The surface this nanobody covered was a patchwork of helices and loops on a phage-related protein from Bartonella bovis, with aromatic and aliphatic side chains interspersed among charged ones. The structures here were modelled, not measured, so every effect on binding is a prediction too.

The target sequence was: MSNVIPWIRFYLDDWASGTGGMTPEQRGIYIMLLICMYDKKSPVKEDFKTLARVCNCTEKKLATVVDYLIKNDKLVQTNEGLWNLRVEEELKEAAFIQEQEENYGN

The starting nanobody was: QVQLVESGGGLVQPGGSLRLSCAASGFTSSPDLMGWYRQAPGKQRELVARFLRSGLTYYADSVKGRFTISGDNAKNTVYLQMNSLKPEDTAVYYCNAQVYDKFGFSPTGNYWGQGTQVTVSS

Folding the sequences together gives this model.
Amino acid sequence: MSNVIPWIRFYLDDWASGTGGMTPEQRGIYIMLLICMYDKKSPVKEDFKTLARVCNCTEKKLATVVDYLIKNDKLVQTNEGLWNLRVEEELKEAAFIQEQEENYGN
Amino acid sequence: QVQLVESGGGLVQPGGSLRLSCAASGFTSSPDLMGWYRQAPGKQRELVARFLRSGLTYYADSVKGRFTISGDNAKNTVYLQMNSLKPEDTAVYYCNAQVYDKFGFSPTGNYWGQGTQVTVSS
Repeated sequence: MSNVIPWIRFYLDDWASGTGGMTPEQRGIYIMLLICMYDKKSPVKEDFKTLARVCNCTEKKLATVVDYLIKNDKLVQTNEGLWNLRVEEELKEAAFIQEQEENYGN
Repeated sequence: QVQLVESGGGLVQPGGSLRLSCAASGFTSSPDLMGWYRQAPGKQRELVARFLRSGLTYYADSVKGRFTISGDNAKNTVYLQMNSLKPEDTAVYYCNAQVYDKFGFSPTGNYWGQGTQVTVSS
């Protein structure tokens, strides 16, 4: 069974306000890290070599941006890796919707 | 209205143990995460440990293996068991709680306790 979510809800005002203080590079790295979390459906390990390749940036740049994101409460560190509570909530909602469709035959 | 009440700080010898507690009240729903920060004189406040409502935890490298965070979501309470204490653990320990908007990318509420002193000295 695939764990990949092919699409997510995107709340325009929430994104704009939540990233309003970010540079385009910070926003680009941020969204790619969130996508990694959605793909894995769990926290993403702080493997900057792998993540820098995914984010198409240097490891040094990634480390700087991740530090910024953590200090500004855009990401939460866990023992399992980098996480985001919005991602967690969206994954719960997606699972609930899928269960309803399977049970009621939409 | 929102209150975070820390307890359990004190004076202890190196190698000793302390257990901190933080009870949260006044929230309309449980905080999404709670944790402990500490600040030594002349230093920046640093994250020590975090407990997410999901049960996920985090520890700073300096305390891994010595400190254990746990939580009781029903009581909105978090505990920090501090073992093998060292003089460098001396600091004011602050409880923190964060609340997220269901659809927000950042916390909408960020609350701090008054702090409890931990002193590790001969």

Residues are numbered sequentially along each chain, not by an antibody scheme. Each candidate was made from, and compared with, the best design so far, which I'll call the parent.

We began with Tyr58Asp and Tyr59Arg in the binder's CDR2, a pair predicted to be severely damaging. Tyr58 had hydrogen-bonded to target Gln77 and lain against Gln77 and Thr78, while Tyr59 met Asn79. The candidate had no reliable binding pose, so I can only suggest that charged side chains replaced those rings poorly.

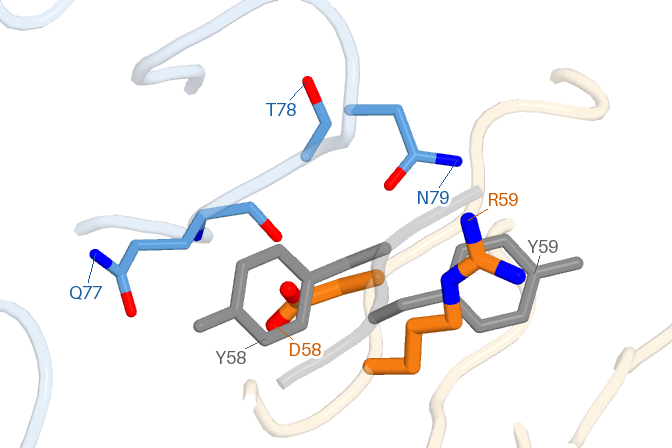
Tyr58Asp and Tyr59Arg near target Gln77, Thr78 and Asn79, with old side chains gray, new ones orange and target residues blue. Here and below, any dashes link polar atoms that lie close in one sampled model; a bond that most other predictions lack is treated as absent in the text.

With Arg50Gln and Tyr58Ala in CDR2 and Phe103Trp in CDR3, the modelled interface deteriorated sharply. The original side chains had rested on target Val76, the Gln77–Thr78 stretch and Tyr11, respectively. No convincing pose emerged, leaving the blame unassigned.

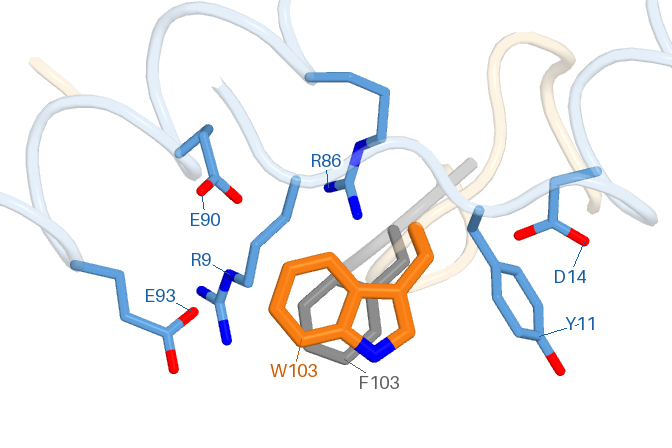
Phe103Trp among target Tyr11, Asp14 and Arg86.

Ser54Leu and Tyr58Ile, both in CDR2, were predicted to diminish binding greatly. Ser54 had only grazed target Glu88, and again the pose was uncertain. These candidates all lacked Tyr58, suggesting that its broad, hydrogen-bonding ring mattered, though it never changed alone.

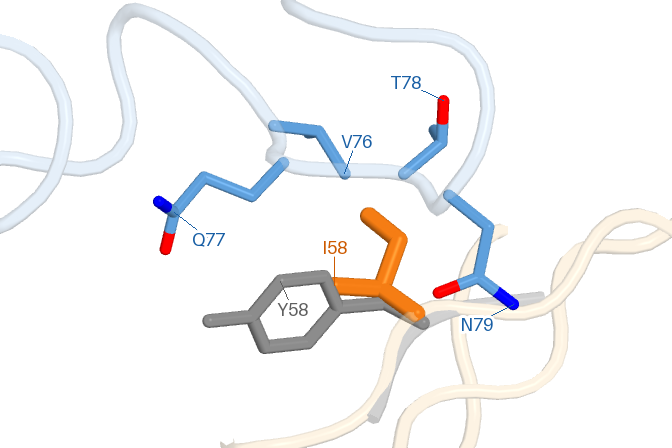
Tyr58Ile laid onto the earlier design's pose, beside target Val76, Gln77, Thr78 and Asn79.

Next came Leu33Ile in CDR1 with Gln98Lys and Lys102Arg in CDR3, and the modelled interaction got stronger. Ile33 kept the contact with target Val76 and added Leu85, a natural hydrophobic partner. Lys98 formed a salt bridge with target Asp73, which glutamine had hardly reached, while Arg102 sat more loosely against Glu89 than lysine had. The added packing and charge pairing may both have helped. This candidate became the parent.

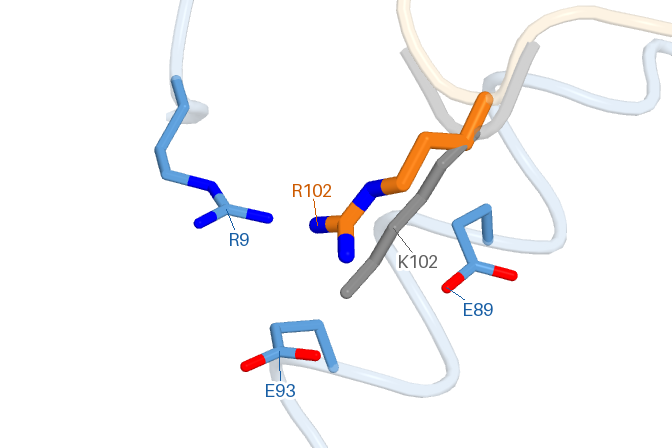
Lys102Arg near target Arg9, Glu89 and Glu93.

Combining Leu56Gln in CDR2 with Tyr100Phe and Ser106Gly in CDR3 was predicted to be highly damaging. Gln56 kept target Thr78 but lost Glu80. Two binder hydroxyls also disappeared, and with them the hydrogen bonds from Tyr100 to the Asp73 backbone and from Ser106 to Lys74, a plausible source of the cost.

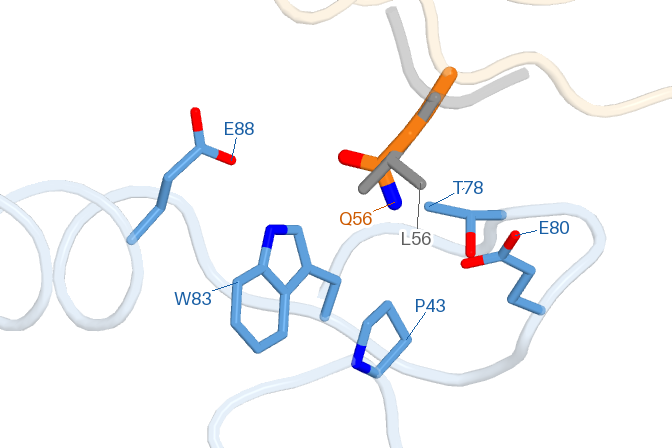
Leu56Gln near target Pro43, Thr78, Glu80 and Trp83.

The CDR3 mutations Phe103Gly and Pro107Val were predicted to boost binding. Position 103 gave up its packing on target Tyr11 and traded a backbone hydrogen bond to Arg86 for one to Asp14. Val107 lay against Asp73, as proline had. Both changes can loosen a backbone, so perhaps the loop settled more comfortably. Both were carried forward.

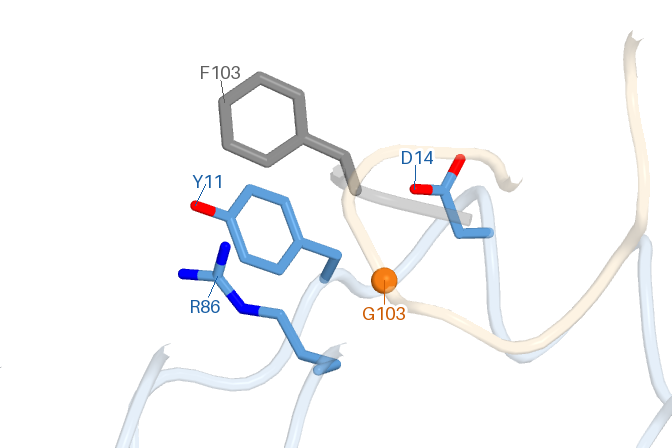
Phe103Gly beside target Tyr11, Asp14 and Arg86.

Asp32Asn and Ile33Val in CDR1, with Ser54Asp in CDR2, were predicted to be tolerated, with no real gain. Asn32 still met target Leu85, but the shorter Val33 only brushed Val76 and Leu85. Asp54 swapped a hydrogen bond to Glu88 for one to Trp83, while sitting near Glu88's like charge. Gains and losses may have cancelled, and the parent stayed.

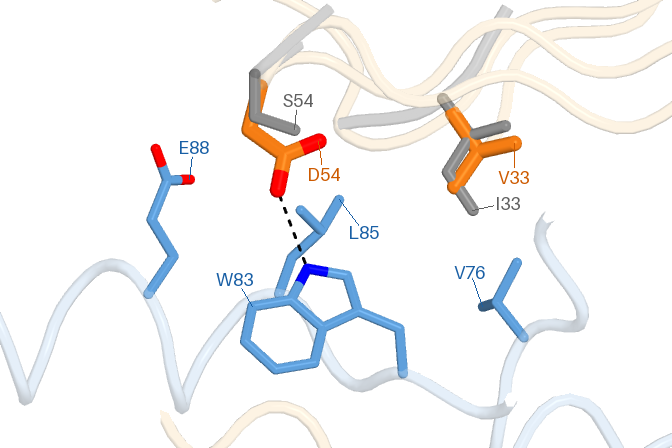
Ser54Asp and Ile33Val with target Val76, Trp83, Leu85 and Glu88.

When CDR2 received Leu52Ser, Tyr58Ser and Tyr59Phe, the modelled interaction got much weaker. Leu52 had spanned target Val76, Thr78 and Leu85, whereas serine scarcely reached Leu85. Ser58 bonded to the Gln77 backbone but lacked the ring's packing, and binder positions 57 and 59 lost hydrogen bonds to Asn79. Small polar residues apparently could not cover this surface.

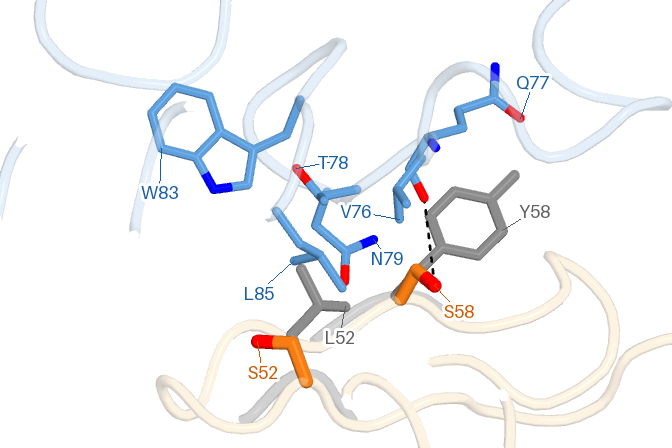
Leu52Ser and Tyr58Ser near target Val76, Gln77, Thr78 and Leu85.

For Leu56Arg in CDR2 with Lys98Arg and Gly103Tyr in CDR3, the prediction was a steep loss of binding. Yet the arginines formed salt bridges with target Glu80 and Asp73, respectively, and Tyr103 packed on Tyr11, Asp14 and Arg86. Position 56 left Trp83, however, and binder Leu52 slipped off Thr78 and Leu85, so the new contacts may have cost more valuable hydrophobic ones.

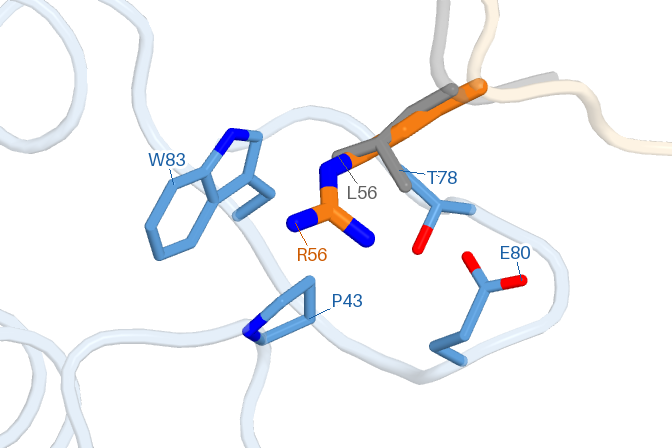
Leu56Arg among target Pro43, Thr78, Glu80 and Trp83.

Thr57Leu in CDR2, together with Tyr100Lys and Arg102Thr in CDR3, made the modelled interface deteriorate badly. Leu57 kept the backbone bonds to target Asn79 but had no hydroxyl for the side-chain bond. Lys100 abandoned Asp73 for Leu85 and a salt bridge with Glu89, while Thr102 lost arginine's hold on Tyr11 and Asp14. One new charge pair seemingly could not repay those losses.

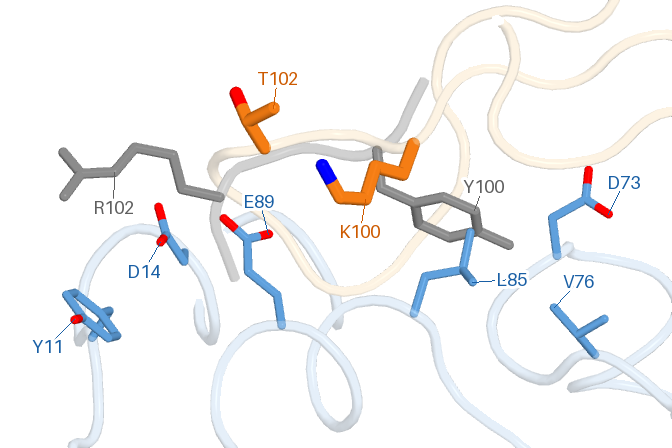
Tyr100Lys and Arg102Thr near target Tyr11, Asp14, Asp73, Leu85 and Glu89.

Then came Lys98Arg, Tyr100Arg and Asp101Arg in CDR3, predicted to diminish binding drastically. They formed salt bridges with target Asp73, Glu89 and Asp14, respectively, the third replacing a like-charge encounter. But position 100 lost its bond to the Asp73 backbone, and binder Arg102 left Tyr11. Exposed salt bridges compete with water and often earn little, which might explain why matching charges was not enough.

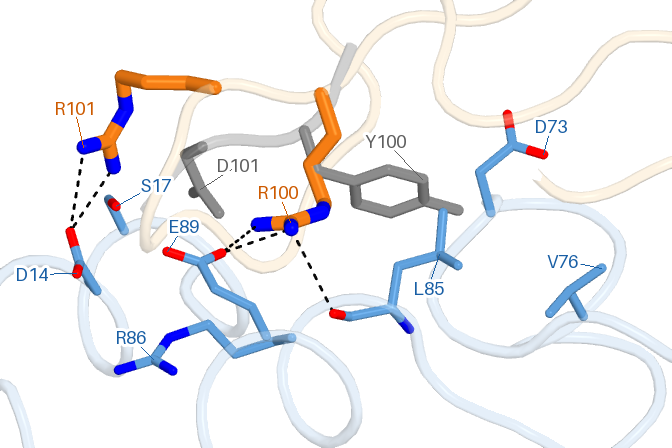
Tyr100Arg and Asp101Arg near target Asp14, Asp73, Leu85 and Glu89.

Lys98Tyr, Phe105Gln and Ser106His, also in CDR3, were predicted to be very damaging. Tyr98 packed on target Asp73 and Leu85, but neither Gln105 nor His106 held any lasting contact. Phe105 had nestled among Phe10, Asp14, Trp15 and Tyr30, and Ser106 had bonded to Lys74. Vacating that largely aromatic pocket was probably costly.

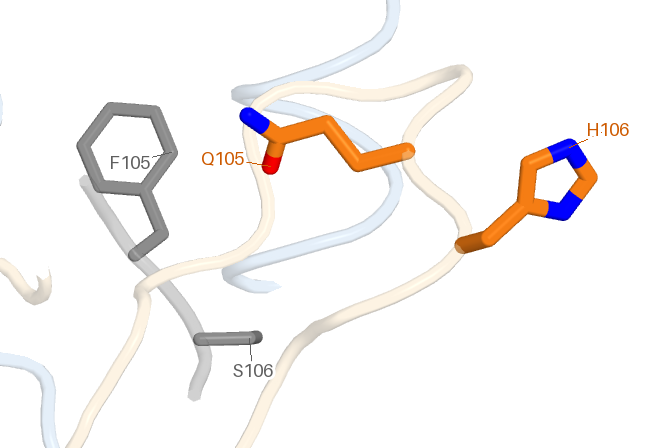
Phe105Gln and Ser106His, with the old binder laid onto the new pose and no target residue near enough to draw.

The modelled interaction got weaker with Ile33Pro in CDR1, Thr57Ser in CDR2 and Gly104Leu in CDR3. Ser57 preserved all of threonine's hydrogen bonds to target Asn79, making it the least likely cause. Pro33 only skimmed Val76 and Leu85, and Leu104 lost glycine's backbone bond to Asn84 for glancing contacts, perhaps because the loop fitted less well with a side chain there.

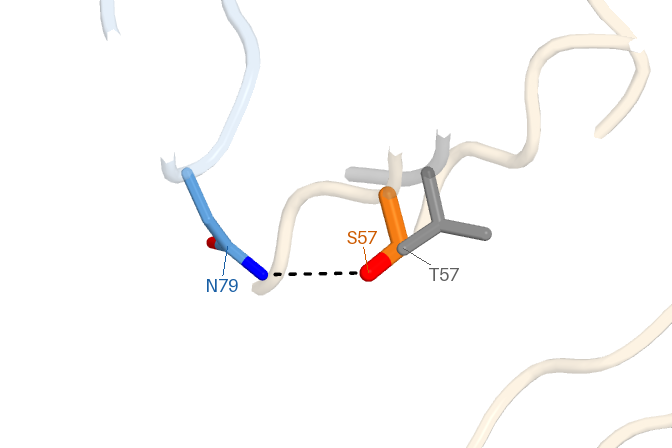
Thr57Ser beside target Asn79.

Leu56Tyr in CDR2 and Thr108Ile in CDR3 left predicted binding essentially unchanged. The tyrosine kept leucine's contacts with target Thr78 and Trp83 and extended to Pro43 and Glu80, while position 108 made no lasting contact either way. Broader coverage brought no clear benefit, and the parent was retained.

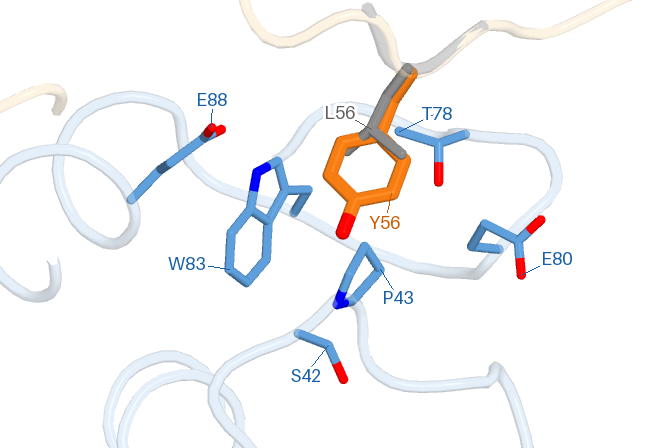
Leu56Tyr among target Pro43, Thr78, Glu80 and Trp83.

Leu56Tyr returned with Arg53Ser in CDR2 and Asn110Asp in CDR3, and this combination was predicted to be advantageous. Tyr56 covered the same residues as in the previous candidate, and binder Tyr100 gained a backbone bond to target Arg86. Ser53 gave up a faint contact with Glu89, and neither it nor Asp110 engaged the target steadily, so the contacts do not readily explain the gain. All three mutations entered the parent.

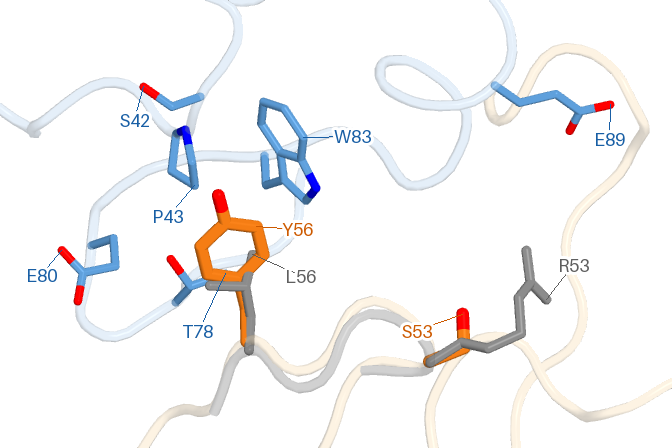
Leu56Tyr and Arg53Ser near target Pro43, Thr78, Glu80, Trp83 and Glu89.

With Ser30Thr in CDR1 and Ser106Ile in CDR3, the modelled interface deteriorated markedly. Position 30 had no stable contact before or after. Ile106 lost the hydrogen bond to target Lys74 and lay against Ser17 and Gly18 instead, while binder Asp32 and Tyr100 lost their links to Arg86. Position 106 therefore seemed the likelier cause.

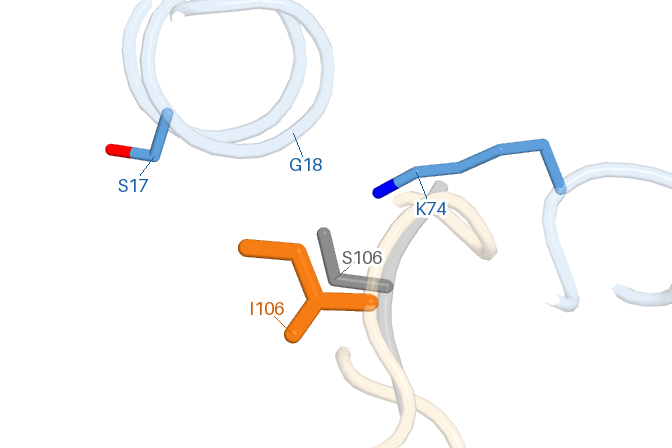
Ser106Ile near target Ser17, Gly18 and Lys74.

The best design overall thus carried Leu33Ile, Arg53Ser, Leu56Tyr, Gln98Lys, Lys102Arg, Phe103Gly, Pro107Val and Asn110Asp. Its interface was modelled with confidence, and its predicted binding was far better than at the start.

Its sequence was: QVQLVESGGGLVQPGGSLRLSCAASGFTSSPDIMGWYRQAPGKQRELVARFLSSGYTYYADSVKGRFTISGDNAKNTVYLQMNSLKPEDTAVYYCNAKVYDRGGFSVTGDYWGQGTQVTVSS

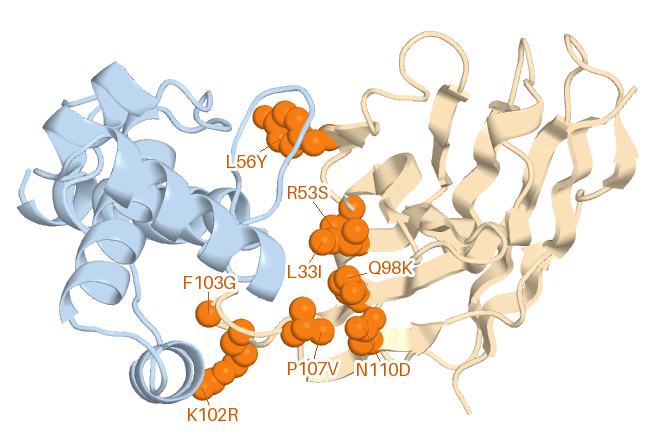
The whole final complex, with the target pale blue, the binder pale orange and side chains that differ from the start as orange spheres.

So what did this target want? Remembering that mutations always came in groups, the predictions favored two gripping regions. In one, the binder's Ile33 and Leu52 gave hydrophobic cover to target Val76 and Leu85, and leucine or tyrosine at 56 lay over Thr78 and Trp83. Tyr58 set its ring against Gln77 and Thr78, while a small hydroxyl residue at 57 and the backbone of Tyr59 bonded to Asn79.

In the other, CDR3 placed aromatic Phe105 among target Phe10, Trp15, Tyr30 and Leu34, with a small hydrogen-bonding Ser106 at Lys74. Lys98 and the hydroxyl-bearing Tyr100 met Asp73, Arg102 lay on Tyr11, and glycines at 103 and 104 bonded through their backbones to Asp14 and Asn84.

The predictions argued against replacing Tyr58, Tyr100 or Ser106, putting polar residues at 52 or 105, adding bulk at the glycines, and trading fitted packing and hydrogen bonds for extra salt bridges.